# Designing a minibinder against DNA polymerase III subunit chi

The target is the chi subunit of DNA polymerase III, the bacterial replication enzyme, from Paracoccaceae.

Target sequence: MGVLRFYHLTRAPVEQTLPKLLRRALDAGMRVQMRCSTAERAAWFDQKLWFGSDDPFLPHGVAGGEHDALQPILLDPEDRLHAGIDCLMCLEGAPVSPEDVAQLDRTFIFFDGHDADALAHARGQWKVLTGAGLGAEYWSEASGRWAMERSVPAADQRA

Starting binder, with 68 residues and two helices: SVKRRIQRAKDKADRELKRIKRKIERAGDDPKEKRKLLKEFEEKKEENMEEILSLYAELIEEEAEERQ

Predicted structure:
């Protein structure tokens, strides 16, 4: 059963949170797609992963290159799901459909807790996805570290 | 194993790219030296990614054969 998780960002920007989660996914043998809002934001995250972290090396590339099918972390500004992806990480309001979530082991949606439009968008995504019968977890740093604050079980598990 | 070879290749890439990043930091505001080092970074990045992606291709093929 796949995991759908909403990460409510308050203490650090997403690019400081992503490297640890990306490494955990790779260590679990997963291929990750990072769905970005625009080509400019995909390029920005690409550079941040190369230069902006003390974390160990994370092999990655932006979609449209010669080796998309092999990239363990694939950054893509388009609303598509590449073949063979195990984990989708959705950034900055990038769209996520129930069909996306149903195909994946993990779907993580990150949203800026200081941005009212981002909060409203994430709440809308939560309603649509859980209304489609998907379970979901809500995670925040309210306790001082990332922790699950709330969850809704999938519809087939609510009986 | 291929998974162990991938980890070793990632560790090598990490060391080499961090070494170049430290050189870039030490270059300060010298634009000739920075351009040279950024080119070296790009070349090493490409070399290491080619090796790592080749190993991922081996892993994918190995896992597909195990499922037959």
């Amino acid at each position: 059963m796949g995991v759908l998780r909403f990460y409510h960002l308050t203490r650090a920007p997403v690019e400081q949170t992503l490297p640890k989660l990306l490494r955990r996914a790779l260590d679990a043998g997963m291929r990750v797609q990072m769905r970005c809002s625009t080509a400019e934001r995909a390029a920005w995250f690409d550079q941040k992963l190369w230069f902006g972290s003390d974390d160990p090396f994370l092999p990655h590339g932006v979609a449209g290159g010669e080796h998309d099918a092999l990239q363990p972390i694939l950054l893509d500004p388009e609303d598509r799901l590449h073949a063979g992806i195990d984990c989708l990480m959705c950034l900055e309001g990038a769209p996520v459909s129930p069909e996306d979530v149903a195909q994946l082991d993990r779907t993580f949606i990150f949203f800026d807790g200081h941005d009212a439009d981002a909060l409203a968008h994430a709440r809308g995504q939560w309603k649509v996805l859980t209304g489609a019968g998907l379970g979901a977890e809500y995670w925040s740093e309210a306790s001082g570290r990332w922790a699950m604050e709330r969850s809704v079980p999938a519809a087939d598990q609510r009986a | 194993s291929v998974k162990r070879r991938i980890q070793r290749a990632k560790d090598k890439a990490d060391r080499e790219l961090k070494r170049i990043k430290r050189k870039i930091e030490r270059a300060g505001d010298d634009p000739k030296e920075k351009r040279k080092l950024l080119k070296e970074f790009e070349e090493k990045k490409e070399e290491n990614m080619e090796e790592i992606l080749s190993l991922y291709a081996e892993l994918i093929e190995e896992e597909a054969e195990e499922r037959q």

The site on the target includes the aromatic residues Trp50 and Phe51, a loop running through Asp54, Phe57 and Pro59, and a stretch from His67 to Pro72. Every structure and binding effect here is computed, not measured.

Each mutant is built on the running best and compared with it. Swapped residues belong to the binder, and the residues they touch belong to the target.

## Mutant 1

Q: Binder Ala57 rests against target Leu70. Is methionine in place of Ala57 a help or a hindrance?

A: A predicted hindrance. Methionine still touches only Leu70, so its extra length may add crowding for no return.

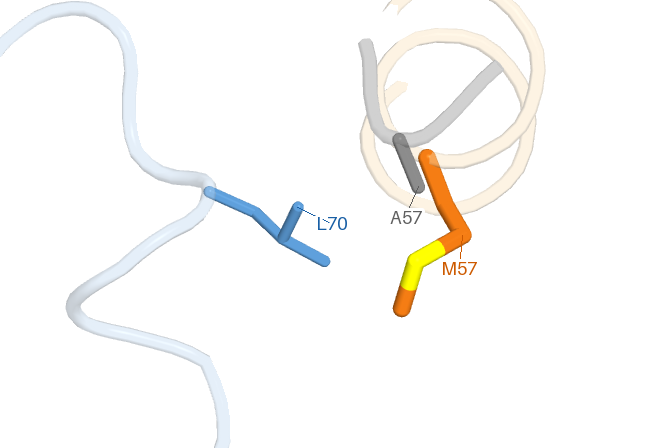
Methionine in place of Ala57 near Leu70, with the old side chain gray, the new one orange and target residues blue. Throughout, dashed lines are the polar contacts of just the one model drawn; only those that persist from model to model count as bonds in the text.

## Mutant 2

Q: Glu25 has no stable contact, and Ala57 touches Leu70. Do lysine in place of Glu25 and glycine in place of Ala57 help or harm?

A: They help, by prediction, and become the running best. Lys25 finds no stable partner and Gly57 only grazes Leu70, so the contacts do not explain the gain.

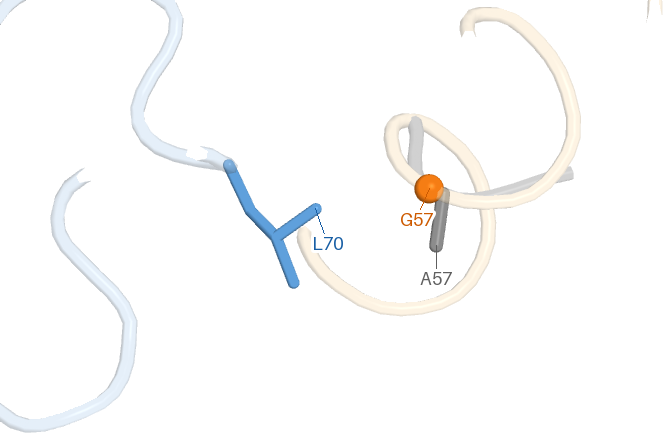
Glycine in place of Ala57, near target Leu70.

## Mutant 3

Q: Asp14 touches Pro56 and Phe57, hydrogen-bonding to the latter's backbone, while Ile60 grazes Ala69 and Leu70. Would asparagine in place of Asp14 and leucine in place of Ile60 leave binding unaffected?

A: No, predicted binding drops. Both keep their contacts, and binder Lys21 even gains a hydrogen bond to the backbone of target Ser53. The cause is unclear.

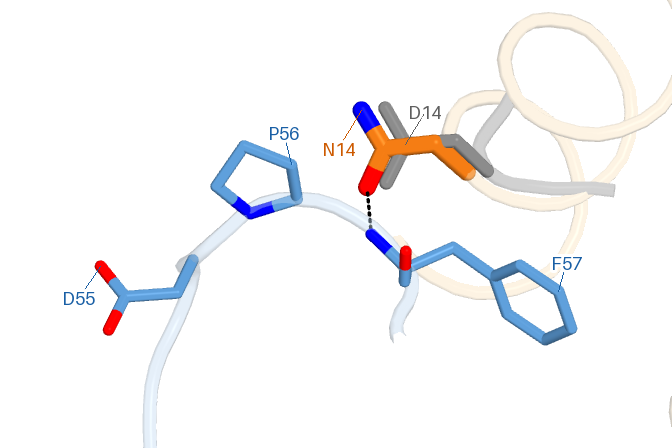
Asparagine in place of Asp14, near target Asp55, Pro56 and Phe57.

## Mutant 4

Q: Ile60 hardly reaches Ala69 and Leu70, and Glu63 has no stable contact. Keep or cut tyrosine in place of Ile60 and glutamine in place of Glu63?

A: Keep; predicted binding improves, making this the running best. Tyr60 lies against Arg31 and Leu70, and Gln63 hydrogen-bonds to the Gly29 backbone. Binder Tyr56 also reaches target Pro59, and binder Arg67 forms a salt bridge with target Asp86. The wider interface probably helps, though neither swap is tested alone.

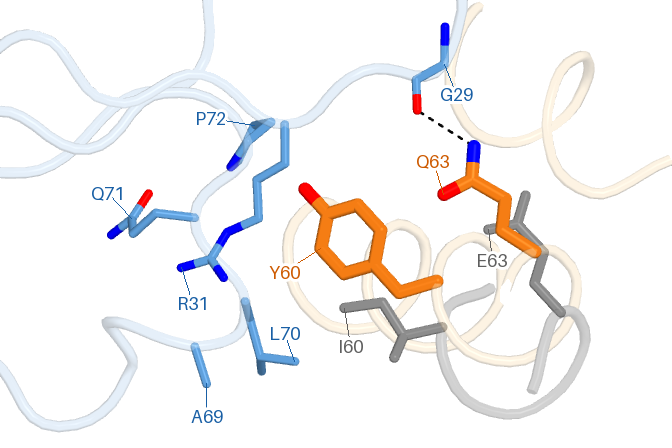
Tyrosine in place of Ile60 and glutamine in place of Glu63, near target Gly29, Arg31 and Leu70.

## Mutant 5

Q: Lys10 lies against Phe57 and Pro59. What happens with valine in place of Lys10?

A: Predicted binding improves, and this becomes the running best. Valine touches the same two nonpolar rings, which probably prefer a compact hydrophobic neighbor to a flexible, charged one.

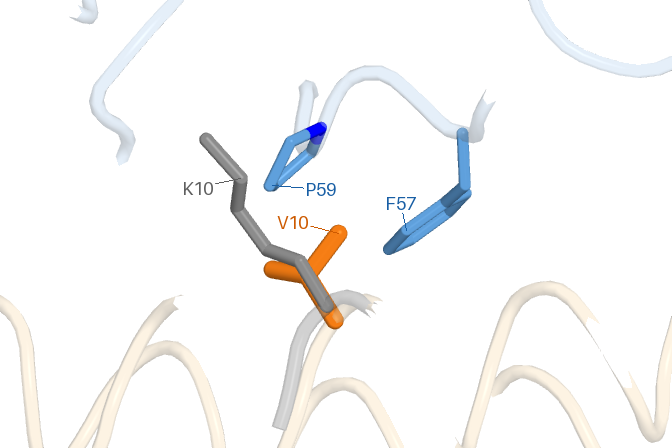
Valine in place of Lys10, near target Phe57 and Pro59.

## Mutant 6

Q: Ala13 touches Phe57, and Leu53 touches His67, Leu70 and Gln71. Would serine in place of Ala13 and glutamate in place of Leu53 tighten or loosen the grip?

A: Loosen it, by prediction. The contacts persist and Glu53 adds a hydrogen bond to Gln71, but partly burying polar groups may cost more than that bond repays.

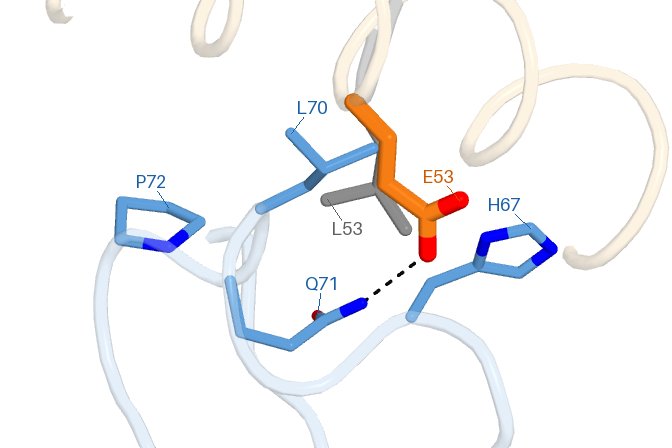
Glutamate in place of Leu53, near target His67, Leu70, Gln71 and Pro72.

## Mutant 7

Q: Ala13 touches Phe57, and Tyr60 covers Arg31 and Leu70. What is the verdict on tyrosine in place of Ala13 and glutamate in place of Tyr60?

A: A large predicted hindrance. Tyr13 reaches Trp50 as well as Phe57, but Glu60 merely brushes Ala69. Lost ring packing at 60 and crowding at 13 could both contribute.

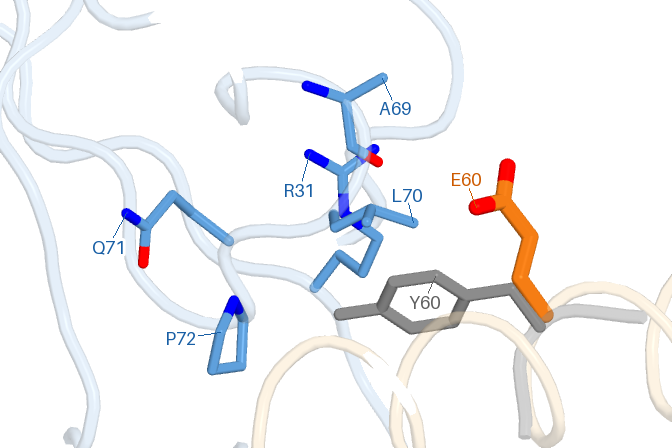
Glutamate in place of Tyr60, near target Arg31, Ala69 and Leu70.

## Mutant 8

Q: Ala13 meets Phe57, and Leu38 meets Phe51. Do isoleucine in place of Ala13 and methionine in place of Leu38 help or harm?

A: They harm predicted binding. Both keep their partners, but binder Ile52 loses target Phe57, perhaps because the bulkier Ile13 disturbs the fit around that ring.

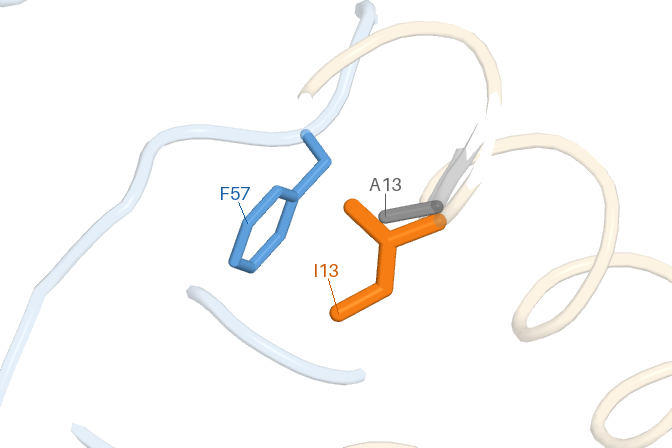
Isoleucine in place of Ala13, near target Phe57.

## Mutant 9

Q: Met49 spans Trp50, Phe57 and Pro59, while Tyr56 touches Pro59 and Pro72. Is binding unaffected by valine in place of Met49 and methionine in place of Tyr56?

A: No, predicted binding drops sharply. Val49 retains only Trp50, and Met56 only Pro72. Binder Tyr60 gains a hydrogen bond to target Arg31, which apparently cannot offset the thinner nonpolar packing.

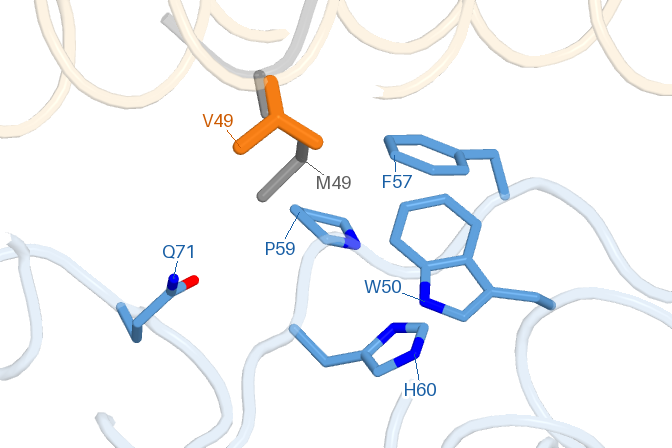
Valine in place of Met49, near target Trp50, Phe57 and Pro59.

## Mutant 10

Q: Leu38 touches Phe51, and Lys45 lies along Trp50. Keep or cut phenylalanine in place of Leu38 and histidine in place of Lys45?

A: Cut; predicted binding worsens. His45 stays on Trp50, but Phe38 has no stable contact and binder Val10 loses target Phe57. Rigid rings may fit these spots poorly.

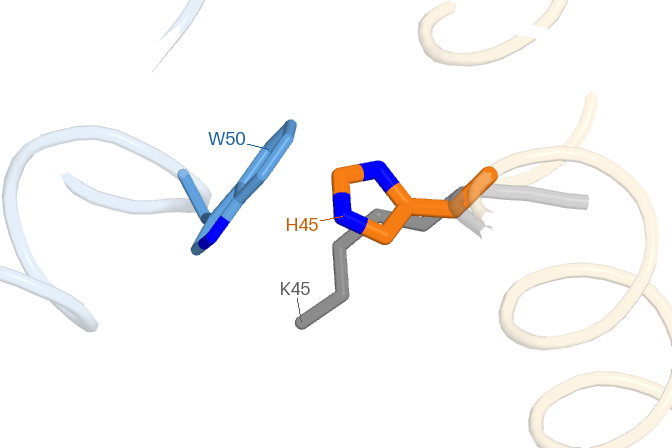
Histidine in place of Lys45, near target Trp50.

## Mutant 11

Q: Lys18 touches Asp54 and hydrogen-bonds to its backbone, while Leu53 meets His67, Leu70 and Gln71. What follows from leucine in place of Lys18 and alanine in place of Leu53?

A: Binding is expected to weaken. Leu18 cannot make that bond and scarcely reaches Asp54, Ala53 keeps only Leu70, and binder Met49 loses target Phe57. Any of these losses could matter.

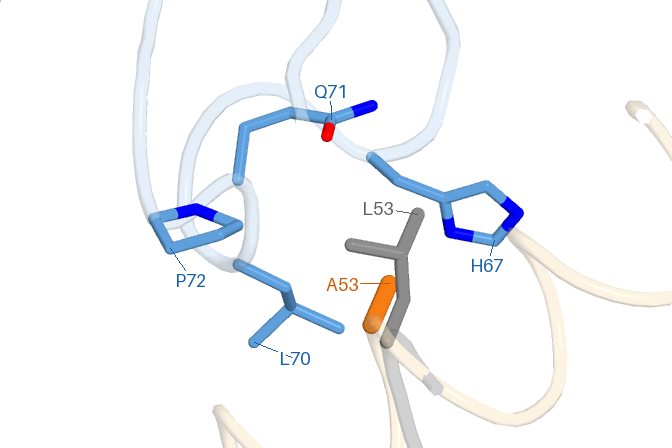
Alanine in place of Leu53, near target His67, Leu70, Gln71 and Pro72.

## Mutant 12

Q: Lys45 touches Trp50, and Arg67 pairs with Asp86. Would serine in place of Lys45 and asparagine in place of Arg67 tighten or loosen the grip?

A: Neither, by prediction, so the running best stays. Ser45 still touches Trp50, while Asn67 has no stable partner. Binder Met49 gains target His60, and binder Tyr56 loses target Pro59. The salt bridge seems dispensable.

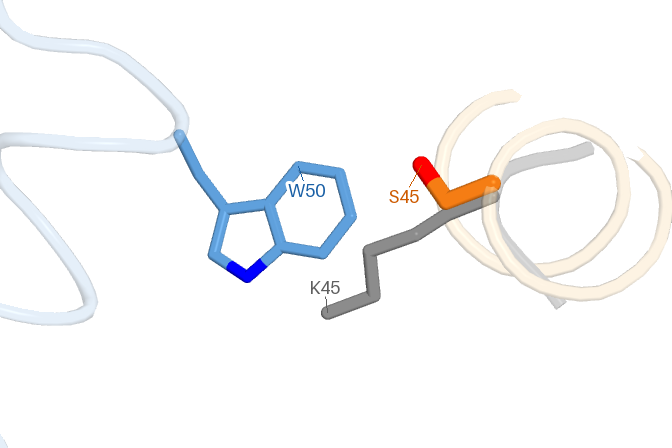
Serine in place of Lys45, near target Trp50.

## Mutant 13

Q: Val2 has no stable contact, and Gln63 bonds to the Gly29 backbone. Are threonine in place of Val2 and glutamate in place of Gln63 a help or a hindrance?

A: Neither, in the prediction. Both new residues lack stable contacts, binder Arg67 loses its salt bridge, and binder Tyr56 leaves target Pro59. This suggests that Tyr60 supplies much of mutant 4's gain.

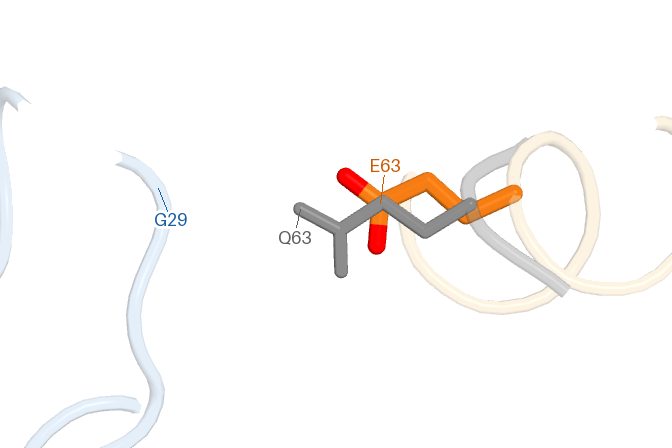
Glutamate in place of Gln63, near target Gly29.

## Mutant 14

Q: Leu17 touches Trp50 and Phe57, and Lys45 touches Trp50. Do tryptophan in place of Leu17 and tryptophan in place of Lys45 help or harm?

A: They badly harm predicted binding. Both touch Trp50, and Trp17 bonds to its backbone while trading Phe57 for Phe51. Binder Lys21 gains a backbone bond to target Ser53. However, binder Phe41, Met49 and Ile52 lose target Phe51, Trp50 and Phe57 respectively, which suggests crowding.

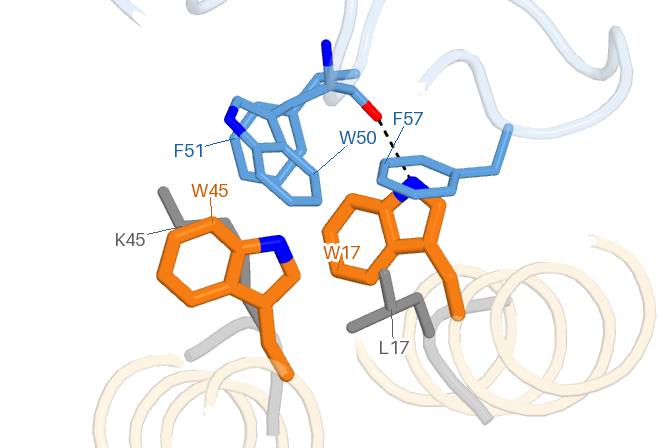
Tryptophans in place of Leu17 and Lys45, near target Trp50, Phe51 and Phe57.

## Mutant 15

Q: Lys18 touches Asp54 and bonds to its backbone. Would arginine in place of Lys18 leave binding unaffected?

A: Yes, predicted binding is essentially unchanged. Arginine bonds to the backbones of Asp54 and Asp55, so either long, positive donor seems to suit this acidic loop.

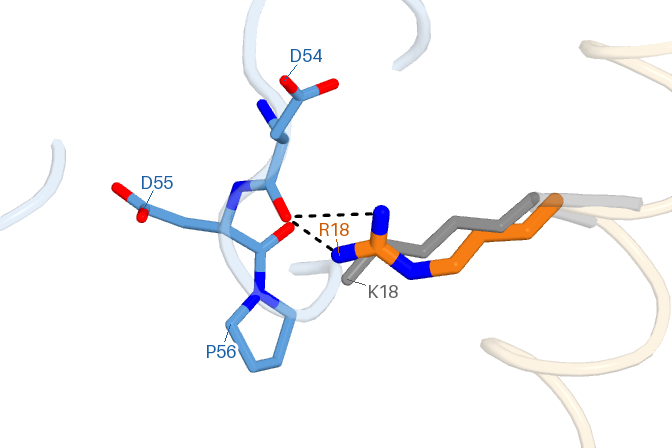
Arginine in place of Lys18, near target Asp54, Asp55 and Pro56.

## Mutant 16

Q: Ala13 touches Phe57, and Leu17 touches Trp50 and Phe57. Keep or cut valine in place of Ala13 and tyrosine in place of Leu17?

A: Cut; predicted binding worsens. Both keep their partners, but binder Lys18 loses its bond to target Asp54. The combined bulk may nudge the loop away.

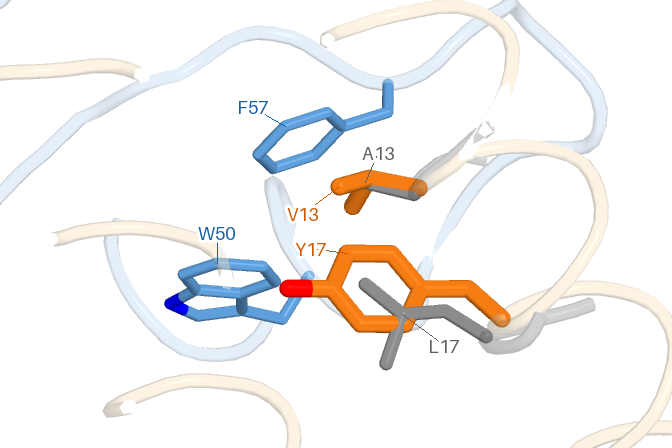
Valine in place of Ala13 and tyrosine in place of Leu17, near target Trp50 and Phe57.

## Mutant 17

Q: Asp14 touches Pro56 and Phe57, bonding to the latter's backbone, and Leu17 meets Trp50 and Phe57. What happens with glutamate in place of Asp14 and phenylalanine in place of Leu17?

A: Little change is predicted. Glu14 leaves Pro56 but keeps the bond, and Phe17 keeps both partners. That apparently suffices, although binder Lys18 loses its Asp54 bond, binder Met49 loses Phe57 and binder Tyr56 loses Pro59.

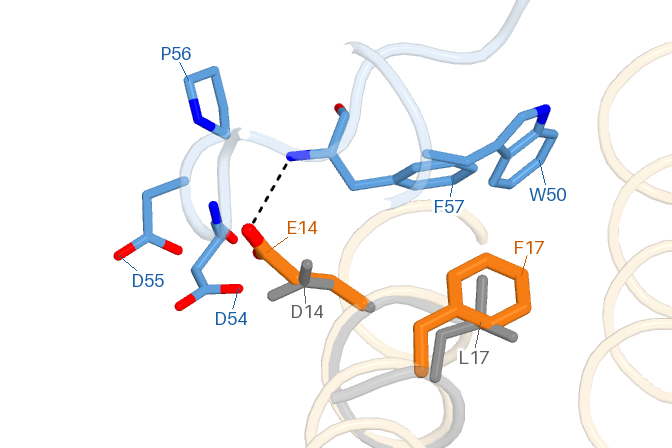
Glutamate in place of Asp14 and phenylalanine in place of Leu17, near target Trp50, Pro56 and Phe57.

## Mutant 18

Q: Lys45 rests on Trp50. Would tyrosine in place of Lys45 tighten or loosen the grip?

A: Loosen it, by prediction. Tyrosine touches Trp50 and Phe57 and bonds to the His60 backbone, while binder Glu42 gains Trp50. But binder Val10 loses Phe57, and binder Leu17 and Met49 lose Trp50. The ring probably displaces better packing than it provides.

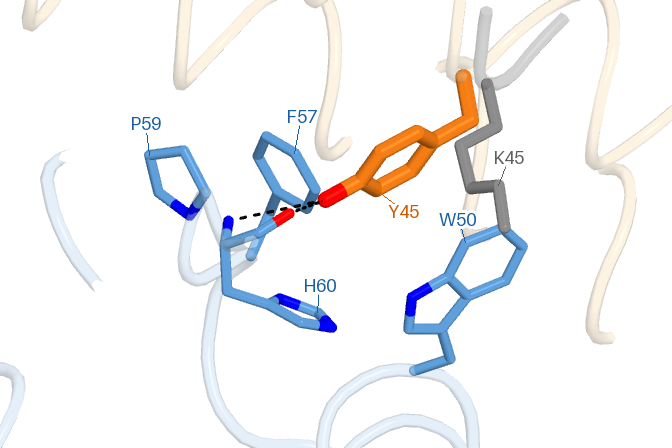
Tyrosine in place of Lys45, near target Trp50, Phe57, Pro59 and His60.

## Mutant 19

Q: Lys21 touches Phe51 and bonds to the Trp50 backbone, while Gln63 bonds to the Gly29 backbone. What is the verdict on isoleucine in place of Lys21 and arginine in place of Gln63?

A: Predicted binding stays about level. Ile21 keeps only Phe51, while Arg63 keeps its bond and adds a salt bridge to Asp86. Binder Lys18 gains a backbone bond to target Asp55, but binder Leu17 and Met49 lose Phe57, and binder Leu38 loses Phe51. Gains and losses may cancel.

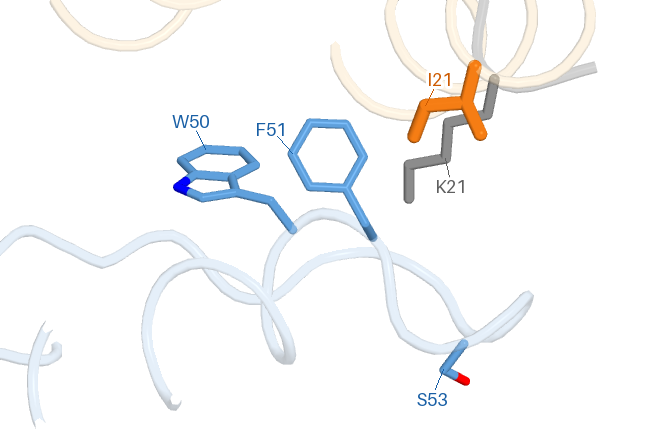
Isoleucine in place of Lys21, near target Trp50, Phe51 and Ser53.

## What this target wants

The overall best is mutant 5, carrying Val10, Lys25, Gly57, Tyr60 and Gln63. It is predicted to bind far better than the start, with a confidently modelled interface.

Final sequence: SVKRRIQRAVDKADRELKRIKRKIKRAGDDPKEKRKLLKEFEEKKEENMEEILSLYGELYEEQAEERQ

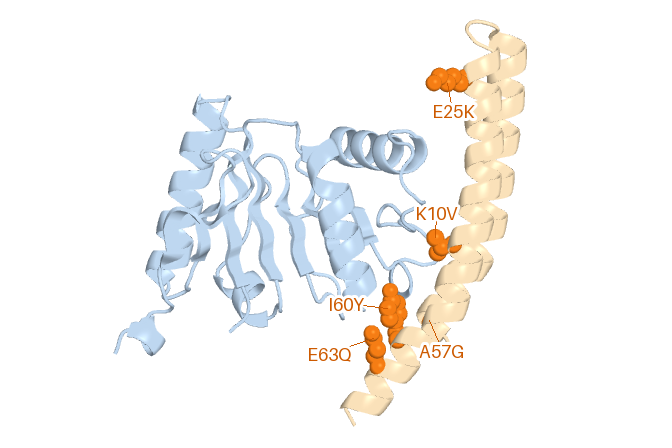
The final complex, with the target pale blue, the binder pale orange and side chains that differ from the start as orange spheres.

The predictions favor close nonpolar packing around target Trp50, Phe51, Phe57 and Pro59. The binder supplies it with a compact valine at 10, a small alanine at 13, leucine or perhaps phenylalanine at 17, a long methionine at 49, and Leu38, Phe41 and Ile52. Along target Leu70 and Pro72, they favor leucine at binder position 53, tyrosines at 56 and 60, and a small residue at 57.

An acidic residue at binder position 14 and lysine or arginine at 18 suit the target loop's backbone. Polar contacts from binder positions 21, 63 and 67 look more negotiable.

The predictions argue against large rings at 45, extra bulk at 13 or 57, and shrinking or charging the nonpolar residues at 49, 53 and 60. Most of these lessons come from paired swaps and remain inferences. Throughout, a new hydrogen bond is a poor predicted trade for disturbed packing.